Reading an Antibody Interface on a Helical, Lysine-Rich Target

The target is a glutamyl-tRNA amidotransferase from a Marinimicrobia bacterium, possibly one domain of it, and the binder is an antibody Fv, a heavy-chain and a light-chain variable domain. Nobody has measured binding here: the poses, like the effects of every replacement, are the output of a structure prediction model. Residues are numbered sequentially along each chain.

Target sequence: MIDNIKVHLKNAMVNKDKNRITALRNIIAKLKAKEIEKKENLSDAESLKVLQSMGKQLKESISQFTKGNRKDLADKEQEELDILNEFLPTPLSEAEMSIIIDEVINSINATSMSDMGKVMGMSIAKMEGRGDGALISKIVKDKLS
Starting design: VH: EVQLQQSGAELVRPGALVKLSCKASGFIIDYSFIHWVKQRPEQGLELIGWIFPSDGETIYDPKFQDKASITADTSSNTAYLQLSSLTSEDTAVYYCARSYGLNFDYWGQGTTLTVSS VL: DIKMTQSPSSMSASLGESVTITCKASRDIGLFLSWYQQKPWKSPKTLIYYTSNLADGVPSRFSGSGSGQDYSLTISSLESDDTATYYCLQQDDAPGTFGSGTKLELK

Predicted starting complex, target first:
């Protein structure tokens, strides 16, 4: 995965796309840091997990800035997230997440907020990193209320 | 970067009331769960309960039902733990933690509460 | 109320060994079991959730297994940094119940 991202970085440098260069360098730095910690090359699965963790942090920052009426900062983080998403599986839509959440709710007969932790945990696992935690919790809350 | 910053150490007398805080940065608390965990000196962890800050729904362990009150202020991005009728049994470190379900992925640094006459 | 019985209460092991810590629930809790690590004077850290899912940043030498009432945390190829207390948490019955902890020391 690092080698593919380096190809994209090289192209961004040729095109003088400063924001894309910065985003791709951040991704490579995170992957390299994990390789140093492990003392081995990352598998594709391990690399994907690093990128998913970065995506989660960016989504959380976007929500923080949006709530604080800092659209300028939220847009900047969204731009980095869009670049990161080029290397991730396609995120689930809200409709796709709702289908998975309904399956989970039905499988354990969830009825109340006391079940929400279980519904969330099972749904996130079924989504295999393609879901958004805050959006999932909002959907689950609406379905259980 | 996601962080949970807890309020400073408290020294209080028996019978008093205390309100501990947990301020979030790097995310909004509205659609997460904020958990409170108690740890007495040289003892294990006890889950007090949690809040879903968007609507203020709470769940408590029965042991803490009459001891603890968990609240949140989404406008300040802060969760609170209020402890009443304090005794020496309430002397502990109190942690807050975030989850989107079963994974407590971020923890505060803890707040030490000492109840002493 | 669900009781969580954790074994052993303490143990010593050598670098490079594998160890297994167990939890037993007083009733069937399905897959709603998590594992936590706490180093002296530090906040707890999630290792495993939903019985076997590694939390972000947790090395693959940590693994979880089990079902029903019986659960295990296995730490392979022990490192000195693994000196800590380990807790299980049941999450079937909200808000959840921690086990009593297992203190692991490396020689």
């Amino acid at each position: 995965m690092i080698d593919n991202i380096k190809v994209h970085l090289k192209n961004a440098m040729v095109n003088k796309d400063k924001n894309r260069i910065t985003a791709l360098r951040n991704i490579i730095a995170k992957l390299k840091a994990k390789e140093i910690e492990k003392k081995e090359n990352l598998s594709d699965a391990e690399s994907l997990k690093v990128l998913q963790s970065m995506g989660k942090q960016l989504k959380e920052s976007i929500s923080q800035f949006t709530k604080g009426n800092r659209k300028d900062l939220a847009d900047k983080e969204q731009e980095e997230l869009d670049i990161l998403n080029e290397f991730l599986p396609t995120p689930l839509s809200e409709a796709e997440m709702s289908i998975i959440i309904d399956e989970v709710i039905n499988s354990i007969n969830a009825t109340s907020m006391s079940d929400m932790g279980k519904v969330m945990g099972m749904s996130i696992a079924k989504m295999e990193g393609r879901g958004d935690g805050a959006l999932i919790s909002k959907i689950v809350k609406d379905k259980l209320s | 970067e996601v962080q949970l910053q807890q309020s400073g150490a408290e020294l209080v007398r028996p019978g008093a009331l205390v309100k501990l805080s947990c301020k979030a940065s790097g995310f909004i608390i509205d659609y997460s769960f904020i958990h409170w965990v108690k740890q007495r000196p040289e003892q294990g962890l006890e889950l007090i309960g949690w809040i879903f800050p968007s609507d203020g729904e709470t769940i408590y362990d029965p042991k803490f039902q009459d001891k603890a009150s968990i609240t949140a202020d989404t406008s300040s991005n802060t969760a609170y733990l209020q402890l009443s009728s304090l005794t020496s049994e309430d002397t502990a470190v109190y942690y807050c933690a975030r989850s989107y379900g079963l994974n407590f992925d971020y923890w505060g640094q803890g707040t030490t509460l000492t109840v002493s006459s | 109320d669900i009781k969580m019985t954790q074994s052993p209460s303490s143990m010593s092991a050598s670098l490079g060994e594998s160890v297994t810590i167990t939890c037993k629930a007083s009733r069937d809790i399905g897959l709603f079991l998590s594992w936590y690590q706490q180093k002296p004077w530090k906040s707890p850290k999630t290792l495993i959730y939903y019985t076997s899912n590694l939390a972000d940043g947790v090395p693959s030498r940590f693994s979880g297994s089990g079902s029903g009432q019986d659960y295990s945390l296995t730490i392979s190829s022990l490192e000195s940094d693994d000196t800590a207390t380990y807790y299980c948490l049941q999450q079937d019955d909200a808000p959840g119940t921690f086990g009593s902890g297992t203190k692991l020391e490396l020689k």

The starting design sits across target helices that mix greasy methionines with many charged residues, mostly lysines. The heavy chain covers most of the site. Its first CDR loop lies along target E60, Q64 and K67 and reaches A134, S137 and K138, with D30 in a salt bridge to K67. Its second loop meets M113, M116 and K141, and its third places R98 against E60, D105 against K56, and L102 against G117 and G121. The light chain adds F32 and Y50 around M122, and D92 in a salt bridge with K118.

The heavy-chain F27R mutant is predicted to engage the target about as strongly as the starting design does, so it is not carried forward. Position 27 is in the first CDR loop, where the phenylalanine packs against target E60. The arginine settles on no steady partner, the pose shifts, and neighboring G26 and I28 lose contacts with Q64. Arginine could in principle pair with an acidic E60, but no such bond appears. The contacts alone do not explain why the prediction holds level.

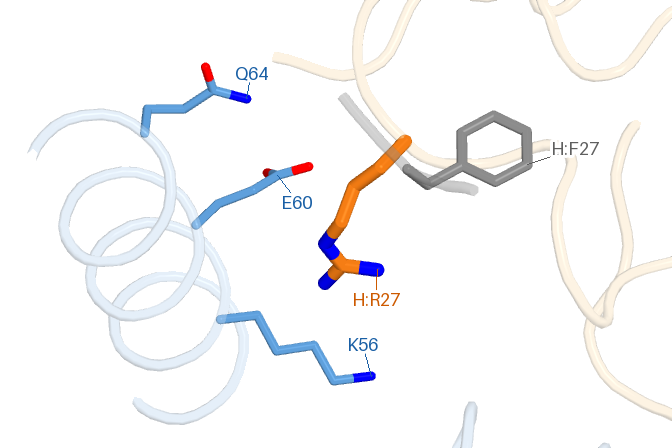
Heavy-chain F27R near target K56, E60 and Q64, with the old side chain in gray, the new one in orange and the target in blue. These views use one predicted model apiece and draw its polar contacts as dashes; the text counts only contacts that most of the models share.

Honestly, the mutant carrying heavy-chain F52Y and E57D looks like an improvement in the model's prediction, and it becomes the best design so far. Both positions are in the second CDR loop. F52 packs on target M113, M116, S137 and K141; Y52 keeps S137 and K141 and adds a hydrogen bond to S137. D57 still packs on M113, as E57 does, and gains a salt bridge with K141. A likely reason is that the new polar and charged groups suit the serine and lysine here, though the pair cannot be separated.

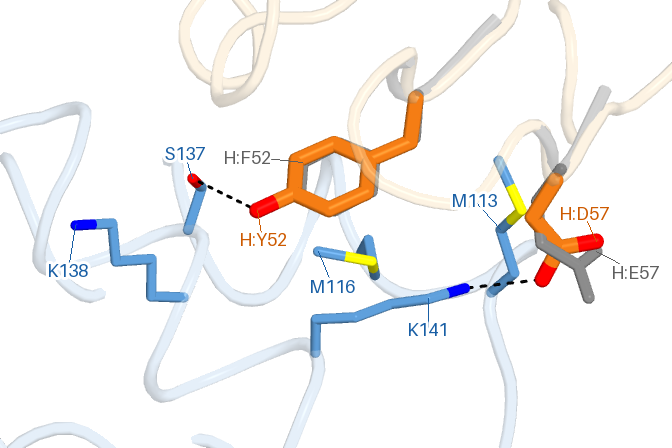
Heavy-chain F52Y and E57D near target M113, M116, S137, K138 and K141.

Light-chain F32D and Y50W, together within the binding region, are predicted to disfavor binding strongly, and the best design so far stands. F32, in the first light-chain CDR loop, packs on target K118 and M122; Y50, in the second, packs on M122 and A125. The mutant has no pose that can be trusted, so its new contacts cannot be read. Aspartate might be expected to please K118, but it gives up the aromatic surface that covers M122, which may be the larger loss. The share owed to Y50W is unknown.

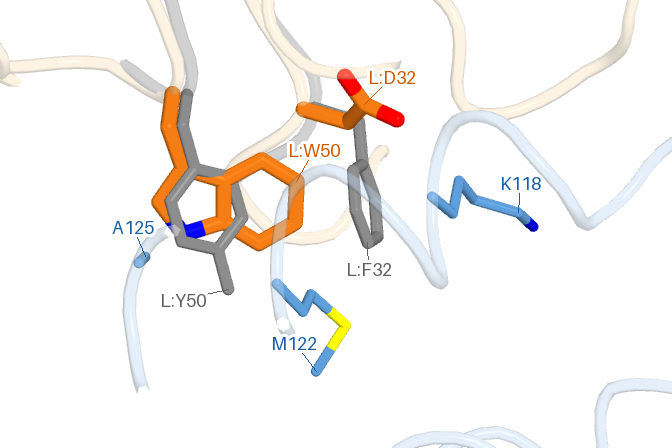
Light-chain F32D and Y50W near target K118, M122 and A125, with the mutant laid onto the earlier design's pose.

The heavy-chain I59L mutant is predicted to engage the target about as strongly as the best design so far, which stays unchanged. Position 59 closes the second CDR loop, with isoleucine packed on target M113 and S114. Leucine keeps S114 but lets go of M113, while D57 and Y100 pick up packing on K141 and M120. The two side chains are equally greasy and the same size, which probably explains the tolerance.

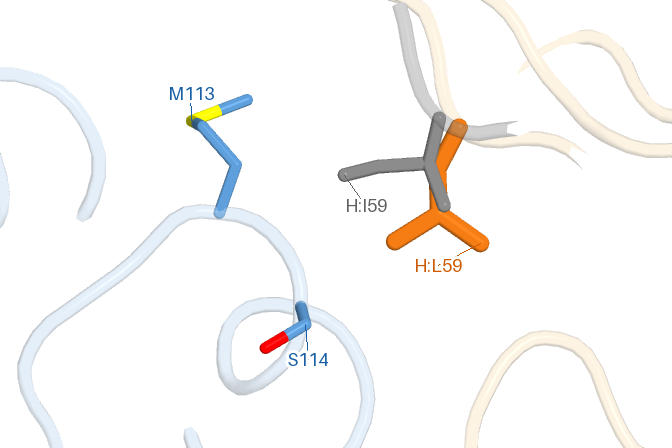
Heavy-chain I59L near target M113 and S114.

Honestly, the mutant joining heavy-chain Y52N and R98N looks like a large step backward by the model's estimate, and it is set aside. Y52 packs on target S137 and K141 and hydrogen-bonds to S137; R98, in the third CDR loop, forms a salt bridge with E60. The prediction offers no dependable placement for either asparagine. Asparagine is small and uncharged, so it can replace neither the tyrosine's ring nor the arginine's charge. Which loss matters more is not shown.

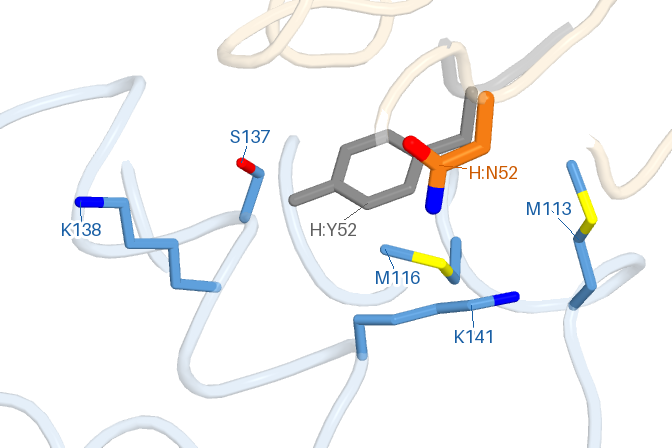
Heavy-chain Y52N near target M113, M116, S137, K138 and K141, with the mutant laid onto the earlier design's pose.

Heavy-chain G101S and light-chain Q91N, within the binding region, are predicted to disfavor binding, and the pair is not kept. G101 is in the third heavy-chain loop and only grazes target G117, M120 and G121; S101 grazes M120, G121 and I124 instead. Q91, in the third light-chain loop, touches K118 lightly, and so does N91. Nearby, L102 loses its packing on G121. These small changes do not fully account for the result, though serine's added bulk may disturb a tight spot beside the target's glycines.

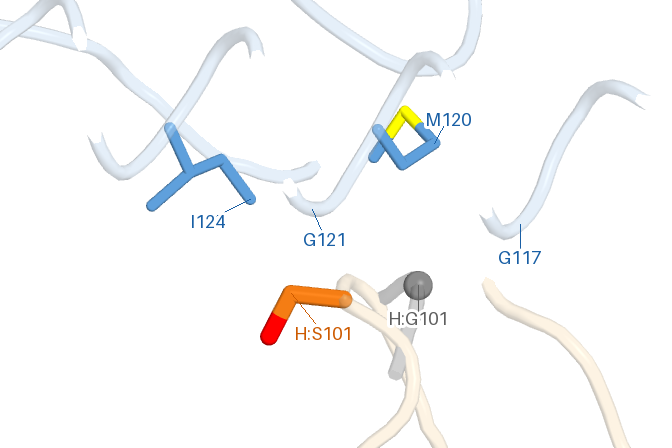
Heavy-chain G101S near target G117, M120, G121 and I124.

The mutant with heavy-chain I28W and L102Y is predicted to engage the target less strongly than the best design so far, which remains in place. I28, in the first loop, packs on target S63, Q64 and K67, but W28 keeps only K67. L102, in the third, packs on G117 and G121, and Y102 adds K118. Elsewhere, F27 loses E60 and the backbone of T74 loses its hydrogen bond to K67. The bulk of tryptophan may fit poorly at position 28, but the pair leaves the blame undivided.

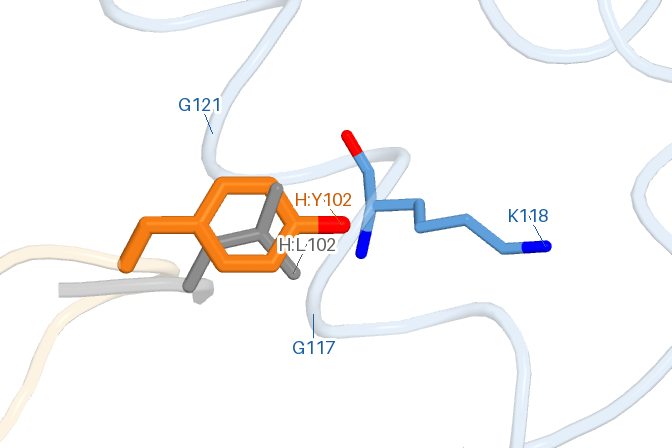
Heavy-chain L102Y near target G117, K118 and G121.

Honestly, the heavy-chain W50I mutant looks like a wash in the prediction, and the best design so far does not change. W50 lies at the start of the second CDR loop and packs on target M113. The smaller I50 only brushes that methionine, while F33 takes up packing on M113 and Y100 on M120. These neighboring contacts may make up for the lost ring.

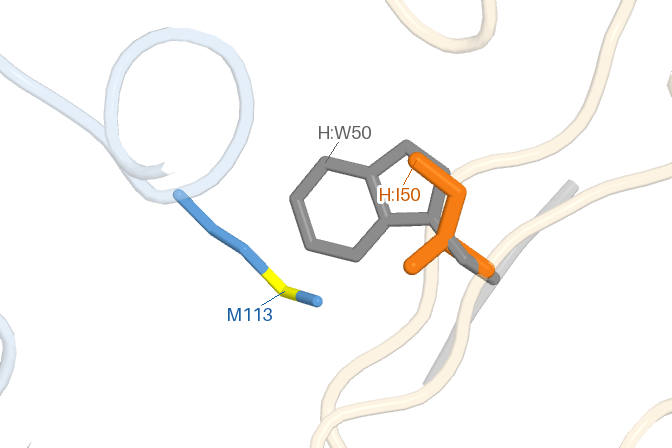
Heavy-chain W50I near target M113.

Heavy-chain Y31V, within the binding region, is predicted to disfavor binding, and it is not carried forward. Y31, in the first CDR loop, packs on target A134 and K138 while its backbone hydrogen-bonds to S137. V31 keeps the backbone bond and A134 but no longer reaches K138. With only one replacement made, the effect belongs to this position, and the likely reason is valine's smaller surface.

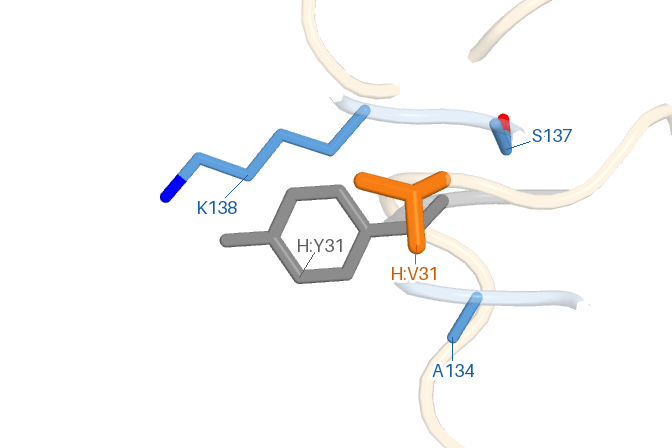
Heavy-chain Y31V near target A134, S137 and K138.

The heavy-chain Y100M mutant is predicted to engage the target more strongly than the best design so far, and it takes over that place. Y100, in the third CDR loop, packs on target G133 and A134. M100 keeps G133, gives up A134 and packs on M120. Methionine is flexible and greasy, which probably suits a methionine neighbor. This too is a single replacement, so the predicted gain is its own.

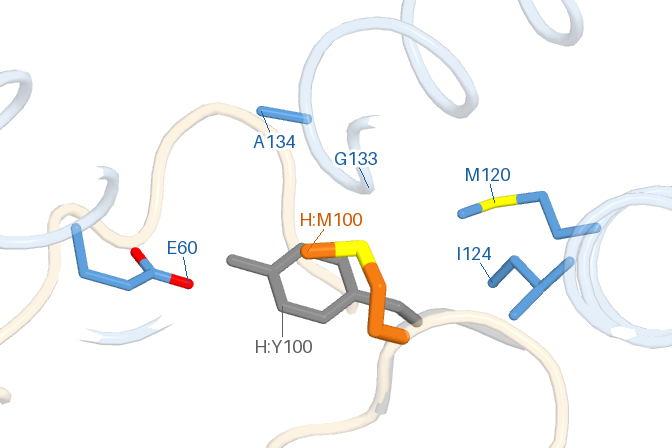
Heavy-chain Y100M near target E60, M120, I124, G133 and A134.

Honestly, the mutant pairing heavy-chain R98H with L102Y looks like a step backward in the model's view, and it is dropped. H98 finds no steady partner where R98 holds target E60 in a salt bridge. Y102 gains a hydrogen bond to the backbone of K118 and packs on K118, G121 and M122, but loses G117. The pose shifts: the light chain picks up contacts with K49 and E46, while F27 and I28 lose some of theirs. Losing the arginine's charge near E60 is one plausible cause, but not an isolated one.

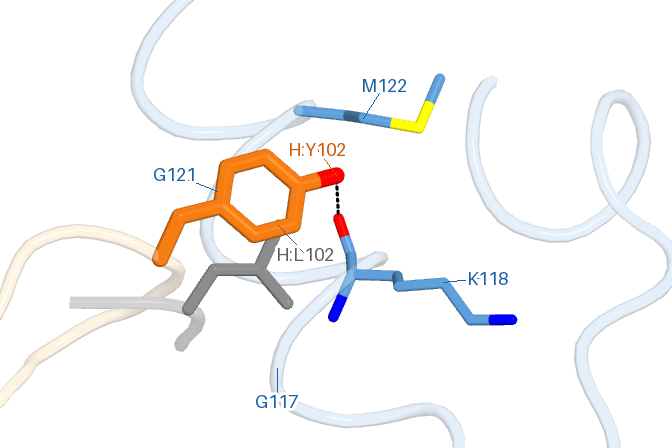
Heavy-chain L102Y near target G117, K118, G121 and M122.

Heavy-chain R98N and light-chain F32Q, within the binding region, are predicted to disfavor binding strongly, and the best design so far is retained. N98 has no steady contact in place of the salt bridge with target E60. Q32 no longer packs on K118 and M122; it hydrogen-bonds to R25 instead, because the binder now sits in a different pose. Glutamine is polar and lacks phenylalanine's ring, so it is a poor substitute beside M122, but either replacement could be responsible.

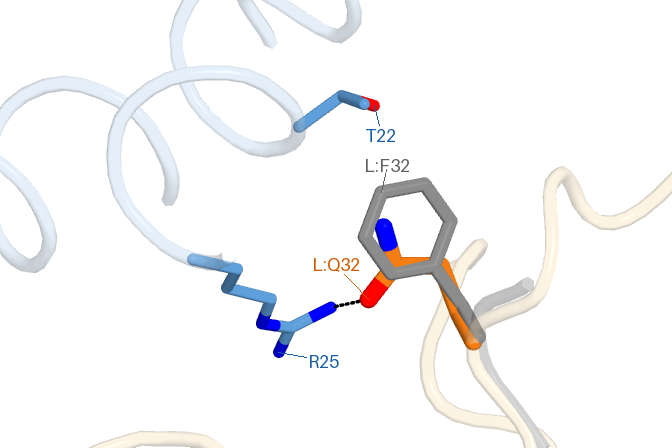
Light-chain F32Q near target T22 and R25, with the old binder laid onto the new pose.

The mutant with heavy-chain I28Y and light-chain A94H is predicted to engage the target less strongly than the best design so far, which is left as it is. Y28 packs on target Q64 and K67 but loses S63. H94, in the third light-chain loop, merely skims S114, where A94 packs. F27 also loses E60, T74 loses its backbone bond to K67, and M100 loses M120. Both new side chains are bulkier than the old, which may push close surfaces apart.

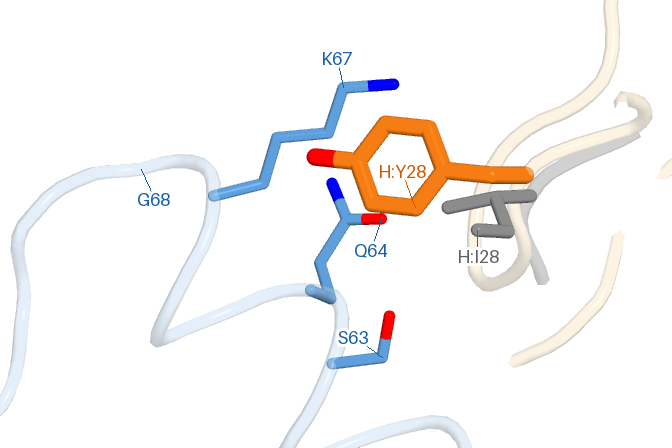
Heavy-chain I28Y near target S63, Q64, K67 and G68.

Honestly, the mutant with heavy-chain F27T and T58Y looks like an improvement in the prediction, and it becomes the best design so far. T27 still packs on target E60, keeps its backbone hydrogen bond to Q64, and adds a hydrogen bond to E60. Position 58, in the second loop, grazes M113 before and after. A small polar side chain plausibly suits the acidic E60, but the share owed to Y58 is unclear. D105 also comes near E60, a like-charge contact that should not help.

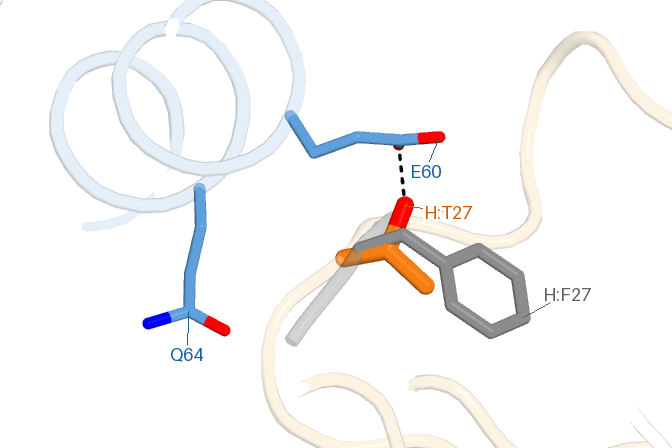
Heavy-chain F27T near target E60 and Q64.

Heavy-chain F33L and D105E, together within the binding region, are predicted to have a neutral influence on binding, and the best design so far stays. F33, in the first loop, packs on target M116 and M120; L33 keeps M116 only. E105 preserves the salt bridge with K56 and the uneasy closeness to E60. Both replacements conserve character, greasy for greasy and acid for acid, which likely explains the small effect.

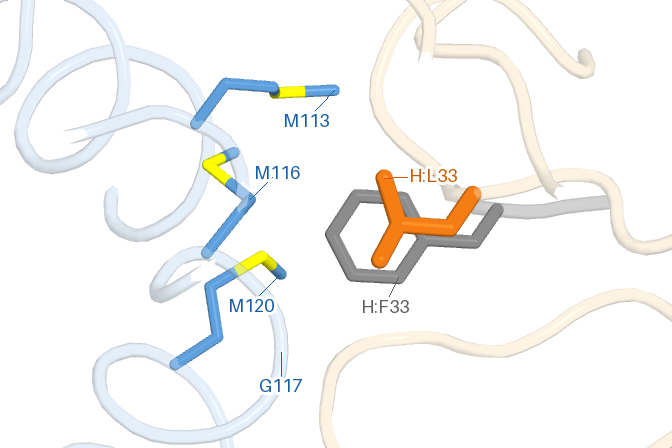
Heavy-chain F33L near target M113, M116, G117 and M120.

The heavy-chain Y31D mutant is predicted to engage the target far less strongly than the best design so far, and it is not adopted. D31 keeps the backbone hydrogen bond to target S137 and the packing on K138, and even gains a salt bridge with K138, but it loses A134. The new charge pair evidently does not compensate in the model; the loss of the large aromatic side chain is the likeliest reason.

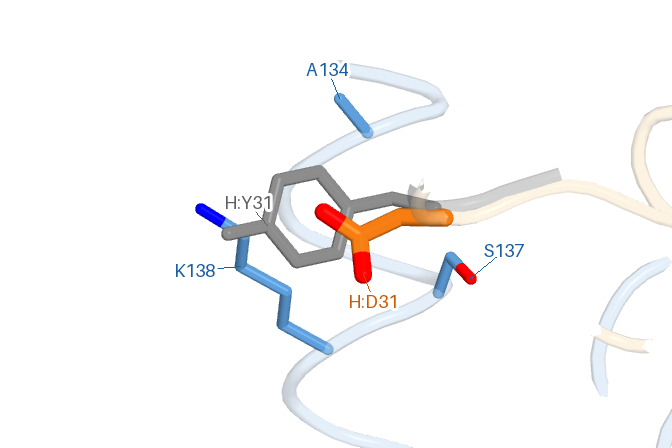
Heavy-chain Y31D near target A134, S137 and K138.

The overall best is therefore the design carrying F27T, F52Y, E57D, T58Y and Y100M, all in the heavy chain. It is predicted to bind far better than the starting design, with a confidently modelled interface.

Final design: VH: EVQLQQSGAELVRPGALVKLSCKASGTIIDYSFIHWVKQRPEQGLELIGWIYPSDGDYIYDPKFQDKASITADTSSNTAYLQLSSLTSEDTAVYYCARSMGLNFDYWGQGTTLTVSS VL: DIKMTQSPSSMSASLGESVTITCKASRDIGLFLSWYQQKPWKSPKTLIYYTSNLADGVPSRFSGSGSGQDYSLTISSLESDDTATYYCLQQDDAPGTFGSGTKLELK

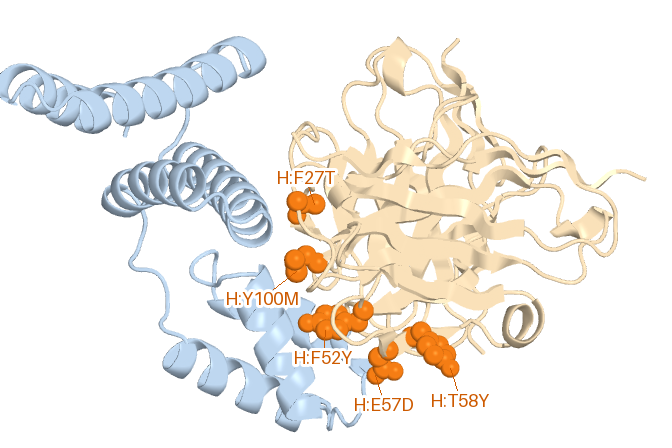
The whole final complex, with the target in pale blue, the binder in pale orange, and the side chains that differ from the start as orange spheres.

What this target wants from a binder, as the predictions have it, is greasy contact with its methionines, framed by well-placed charges. Heavy-chain Y31 is the clearest anchor: valine and aspartate each fare worse alone, so a large aromatic side chain is favored there. Methionine is favored at position 100, beside target M120. At position 52, tyrosine serves S137 and K141 well, and an acid at 57 can pair with K141, though these two arrive together. Threonine at 27 looks suitable beside E60, with the same caution about its partner at 58.

Other lessons are softer. Every mutant that loses R98 is predicted to fare worse, as is every one that loses light-chain F32, but always with a second replacement; keeping a positive charge facing E60 and an aromatic ring over M122 is the prudent choice. Larger aromatics at heavy-chain 28, and tyrosine at 102, also appear only in weaker pairs. Positions 50 and 59 tolerate another greasy side chain, and 33 and 105 accept conservative replacements made together. The main thing to avoid is trading a well-packed aromatic for a small or polar group on the strength of one promising new bond: at position 31, even a new salt bridge does not rescue the prediction.